Side-chain replacements in a minibinder directed at a STAS domain-containing protein

The target is a STAS domain-containing protein from Alphaproteobacteria, represented by this sequence: MEYNVRGDDNSKELFLQGRLTFSDNVVFRKIVDDLKEYNGTKCVFDLSSLEFIDSAGLGMLMLLRDATVGKPFTLSIRNADGQVRRMLEIAKFDALIPFED

The starting design is a minibinder of 92 residues: MSEEEVEEVRREVRRLIDRYFGKDYFKEEMRDFLYEFLGSYLKFLLAFGLKDIEEARREIEELIKEAREKGLSFDEFIELAIRRLQERLARQ

The site on the target is largely helical. Gly59, Met60, Met62 and Leu63 form a nonpolar centre, which extends to the loop residue Phe22 and to Leu96, while Asp54, Ser55 and Asp66 supply polar groups. The binder meets this surface with its second and fourth helices. All structures and effects on binding described here are predicted by computation, and none is an experimental measurement. Each candidate carries one replacement and is compared with the current lead, the best design up to that point.

The first candidate, F33L, is predicted to weaken binding severely. In the starting design, Phe33 on the binder's second helix lies against target residues Phe22, Gly59, Met60 and Leu63. Glycine has no side chain, so Gly59 probably leaves a hollow that a broad aromatic ring fills better than a smaller, branched leucine. This remains an inference, because the altered binder cannot be placed reliably on the target. The starting design is retained.

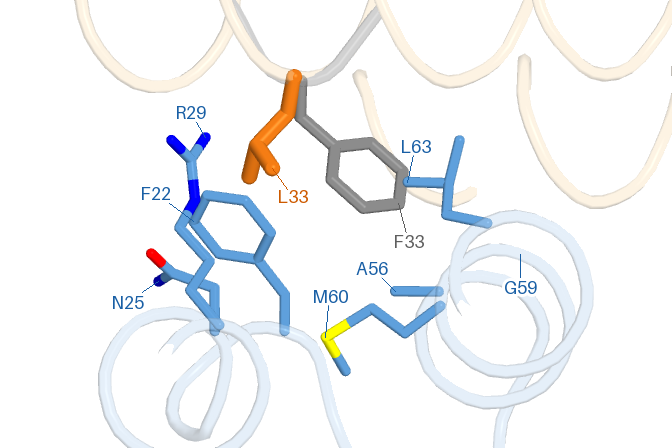
The F33L replacement, with the old side chain in gray, the new one in orange and target residues, including Phe22, Gly59, Met60 and Leu63, in blue. Each close-up shows one of several predicted models, with close polar atoms joined by dashes; the discussion ignores those that don't recur across predictions.

With D75N, the modelled interface improves. Asp75, on the binder's fourth helix, holds a negative charge close to that of target Asp54. Asparagine is similar in size but neutral, and its amide can donate hydrogen bonds. Asn75 forms one with Asp54 and also makes a backbone hydrogen bond with target Ser55. Relief of the repulsion and the new contacts may both contribute. This candidate becomes the current lead.

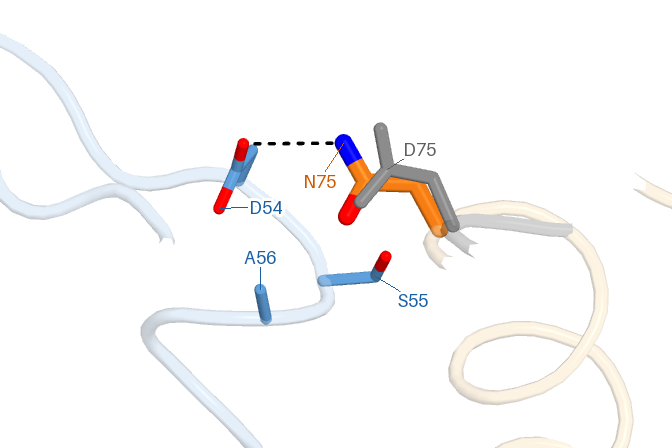
The D75N replacement beside target Asp54, Ser55 and Ala56.

M30E leaves predicted binding essentially unchanged. Met30 on the binder's second helix rests against target Phe22, and glutamate does the same, perhaps through the methylene groups beneath its charged tip. The contact does not appear to depend on methionine in particular. The current lead keeps Met30.

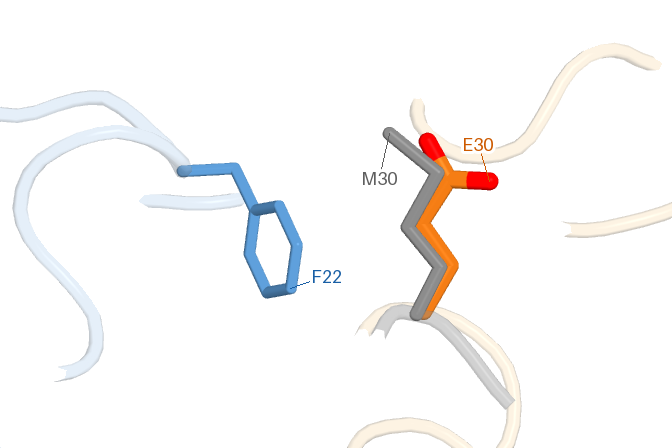
The M30E replacement beside target Phe22.

N75S is predicted to impair binding. Serine preserves the backbone hydrogen bond with target Ser55 but loses the bond that the binder's Asn75 makes to target Asp54, plausibly because it is too short. Since serine is also neutral, the absence of a negative charge seems insufficient to account for the full benefit of asparagine. Asn75 stays.

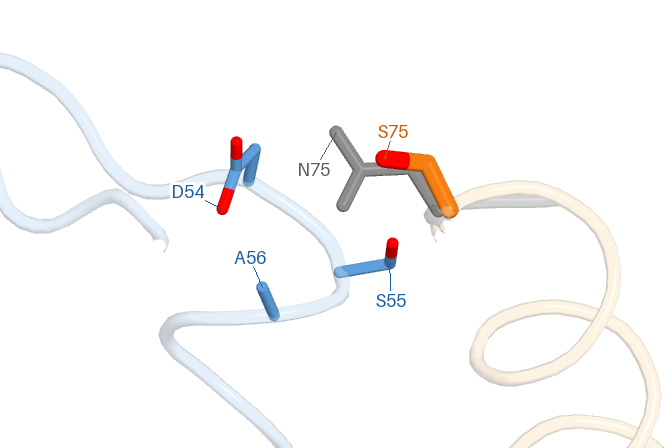
The N75S replacement with target Asp54, Ser55 and Ala56.

The modelled interface deteriorates with E79V. Both glutamate and valine at this position on the binder's fourth helix only graze target Ser55, so the direct contact explains little. One turn away, however, the binder's Asn75 loses its hydrogen bond to target Asp54 and gains bonds to Ser55 and the backbone of Ala56. That exchange may be unfavorable, and the low helix propensity of valine could add to the cost. Glu79 is retained.

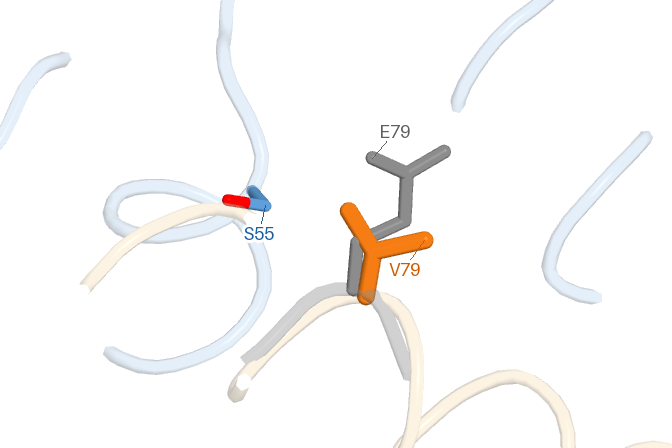
The E79V replacement near target Ser55.

L85F is predicted to strengthen binding. In the current lead, Leu85 on the fourth helix makes only marginal contact with target Met62. The larger phenylalanine reaches target Leu96, and the binder's Ile82 now settles against Met62. The gain probably reflects fuller packing between this helix and the nonpolar surface of the target. The candidate, carrying both D75N and L85F, becomes the current lead.

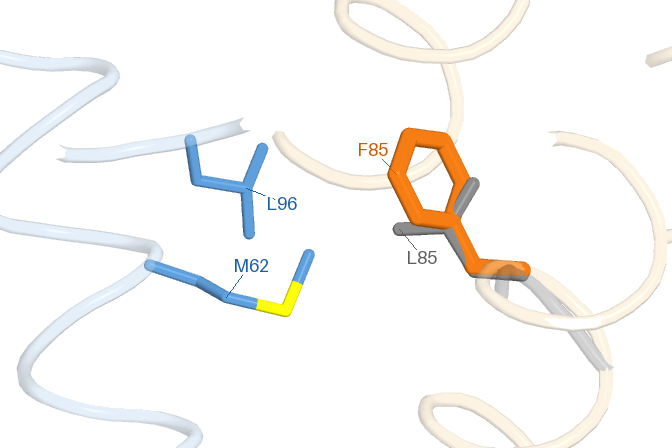
The L85F replacement with target Met62 and Leu96.

With F77L, predicted binding is about the same. Although position 77 belongs to the binder's fourth helix, neither side chain maintains contact with the target there. Any structural role of the ring is apparently met well enough by leucine, but the replacement is not carried forward.

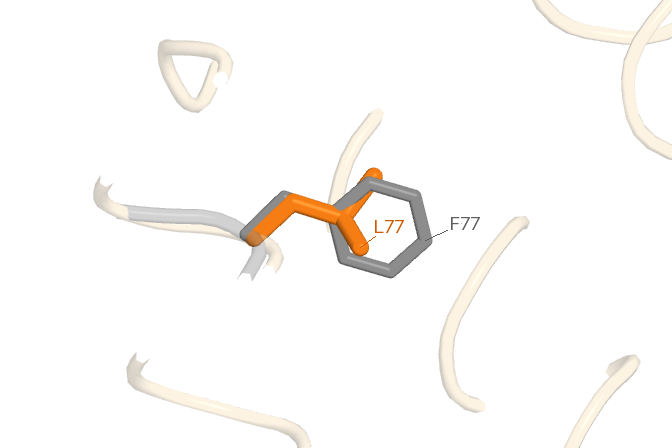
The F77L replacement, with no target residue near enough to be drawn.

E8R has no appreciable effect on the modelled interface. It reverses a charge on the binder's first helix, where neither glutamate nor arginine engages the target in a lasting way. Distance from the site probably explains the tolerance, and Glu8 remains.

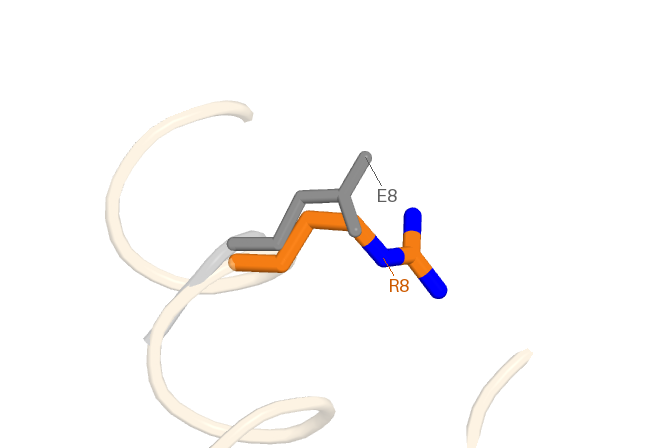
The E8R replacement, with no target residue close enough to appear.

Predicted binding is effectively unchanged by E29D. Glu29 on the binder's second helix touches target Phe22, and aspartate preserves both that contact and the negative charge while being one methylene shorter. The exact reach of this side chain seems unimportant. The current lead stands.

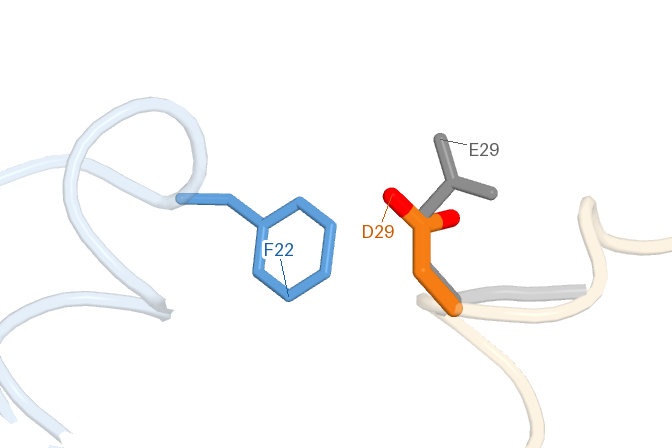
The E29D replacement next to target Phe22.

Q86K neither improves nor impairs predicted binding. In the current lead, Gln86 on the fourth helix leans against target Lys92, whereas lysine contacts both Ala91 and Lys92. The added contact may be too slight to matter, or it may be offset by bringing positive charges together. Gln86 is kept.

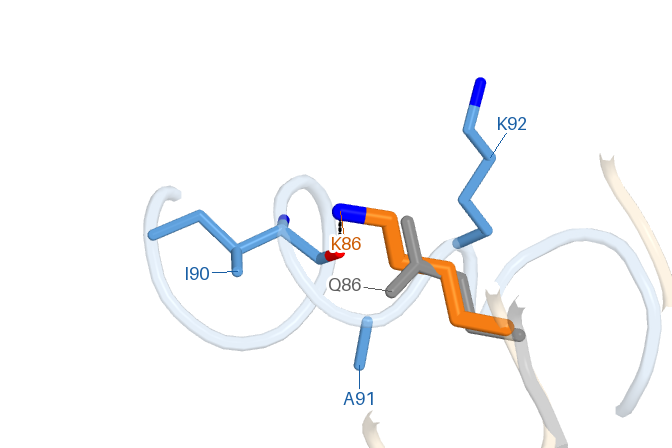
The Q86K replacement with target Ile90, Ala91 and Lys92.

With K43Q, predicted binding is greatly reduced. Lys43 on the binder's second helix lies along target Asp66 and forms a salt bridge with it. Neutral glutamine cannot form that ion pair and scarcely reaches the aspartate. The binder's Arg10 takes up a salt bridge to Asp66 instead, without making good the loss, which suggests that the placement of the positive charge matters as well as its presence. Lys43 is retained.

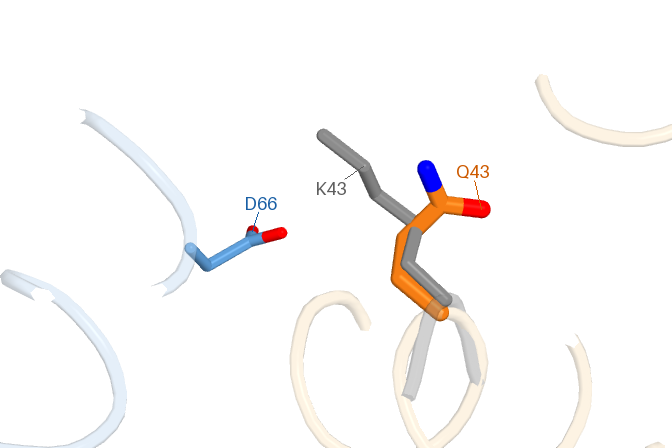
The K43Q replacement opposite target Asp66.

F85Y is predicted to weaken binding. The binder's Phe85 and its tyrosine substitute both sit against target Leu96, so the contacts alone do not explain the difference. One possibility is that the added hydroxyl is poorly accommodated in nonpolar surroundings, where it would shed water without finding a hydrogen-bonding partner. The current lead keeps Phe85.

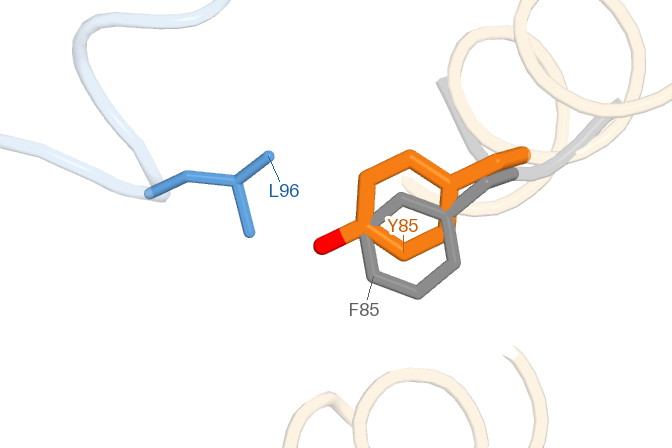
The F85Y replacement beside target Leu96.

K43R leaves the modelled interface about as favorable as before. Arginine lacks the close packing of the binder's Lys43 against target Asp66 but preserves the salt bridge. Taken with the glutamine result, this points to positive charge as the main requirement at position 43. Arginine offers no clear advantage, and lysine stays.

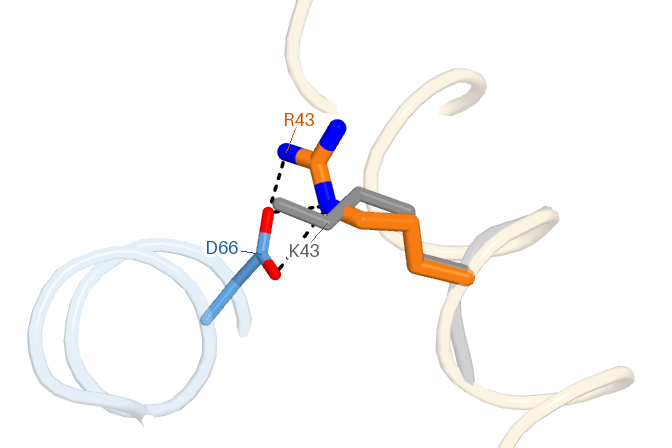
The K43R replacement opposite target Asp66.

For F74L, predicted binding holds steady. Leucine maintains the contact that Phe74, on the binder's fourth helix, makes with target Phe22. The adjacent binder residue Asn75 adjusts, giving up its backbone hydrogen bond with target Ser55 while fitting against Asp54 and bonding to the backbone of Ala56. An aromatic ring thus appears dispensable here, in contrast to position 33. The replacement is not adopted.

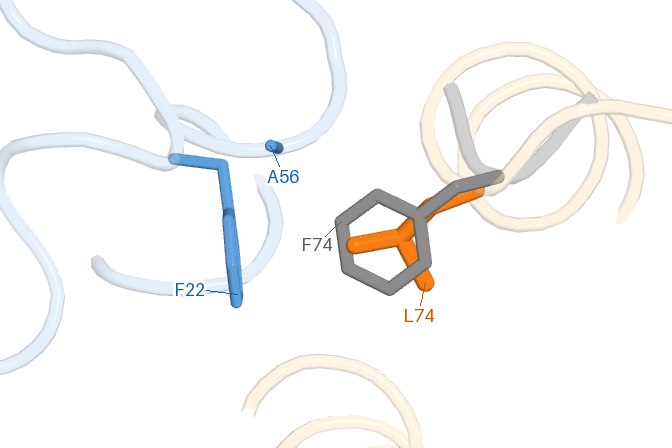
The F74L replacement with target Phe22 and Ala56.

E29R makes no clear difference to predicted binding. Arginine at binder position 29 lies against target Phe22, as glutamate and aspartate do. Since side chains of different length and opposite charge fare alike, this contact appears to have little chemical selectivity. Glu29 remains in the current lead.

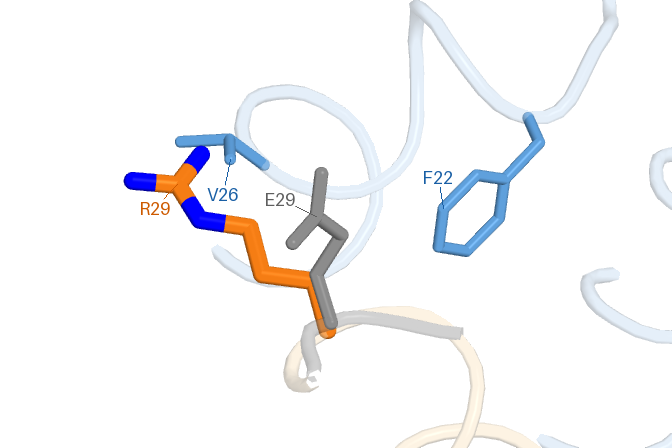
The E29R replacement with target Phe22 and Val26.

With N75L, predicted binding is about the same. Leucine cannot reproduce the hydrogen bond from the binder's Asn75 to target Asp54, but it fits against Asp54 and Ala56 and keeps the backbone hydrogen bond with Ser55. The bond to Asp54 therefore seems replaceable. A reading consistent with aspartate, asparagine, serine and leucine is that position 75 favors an uncharged side chain large enough to engage Asp54, by either hydrogen bonding or packing. Asn75 is retained.

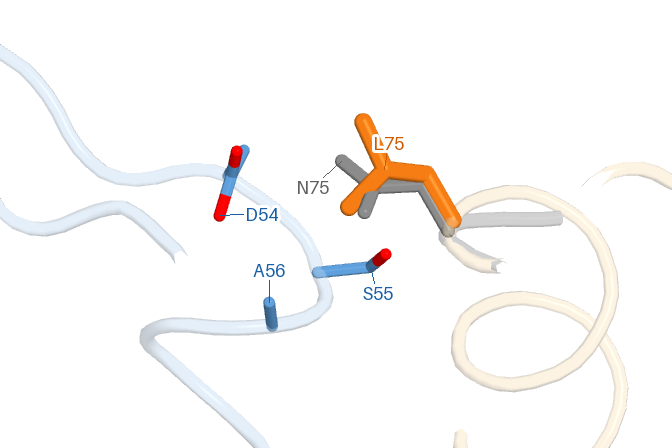
The N75L replacement with target Asp54, Ser55 and Ala56.

The best design overall carries D75N and L85F. It is predicted to bind better than the starting design, and its interface is modelled with confidence.

Its sequence is: MSEEEVEEVRREVRRLIDRYFGKDYFKEEMRDFLYEFLGSYLKFLLAFGLKDIEEARREIEELIKEAREKGLSFNEFIELAIRRFQERLARQ

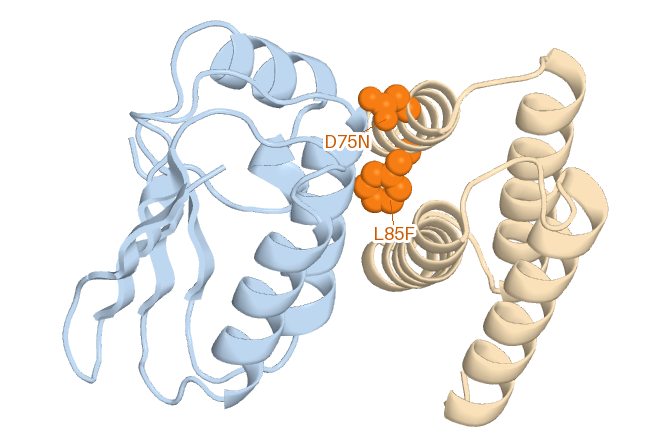
The whole final complex, with the target in pale blue, the binder in pale orange and the side chains introduced by D75N and L85F as orange spheres.

For this target, the predictions favor a binder that covers the nonpolar centre with large hydrophobic side chains and suits each of the nearby aspartates. On the binder's second helix, they favor phenylalanine at position 33, over target Gly59 and its neighbors, and a positive charge at position 43, where either lysine or arginine pairs with target Asp66. Binder residues Phe37, Phe44 and Phe48 extend the nonpolar contact across target Met62 and Leu96, and the binder's Ser40 forms a hydrogen bond to Asp66, although no candidate tests these positions.

On the binder's fourth helix, the predictions favor asparagine or leucine at position 75, beside target Asp54, and phenylalanine at position 85, against target Leu96. Between them, the binder's Ile78 and Ile82 supply further, untested contacts. Either phenylalanine or leucine serves at binder position 74, and positions 8, 29, 30, 77 and 86 tolerate the replacements tried without gaining from them. The binder changes to avoid, according to the predictions, are above all reducing Phe33 to leucine and removing the charge at position 43, followed by aspartate or serine at 75, valine at 79, and leucine or tyrosine at 85.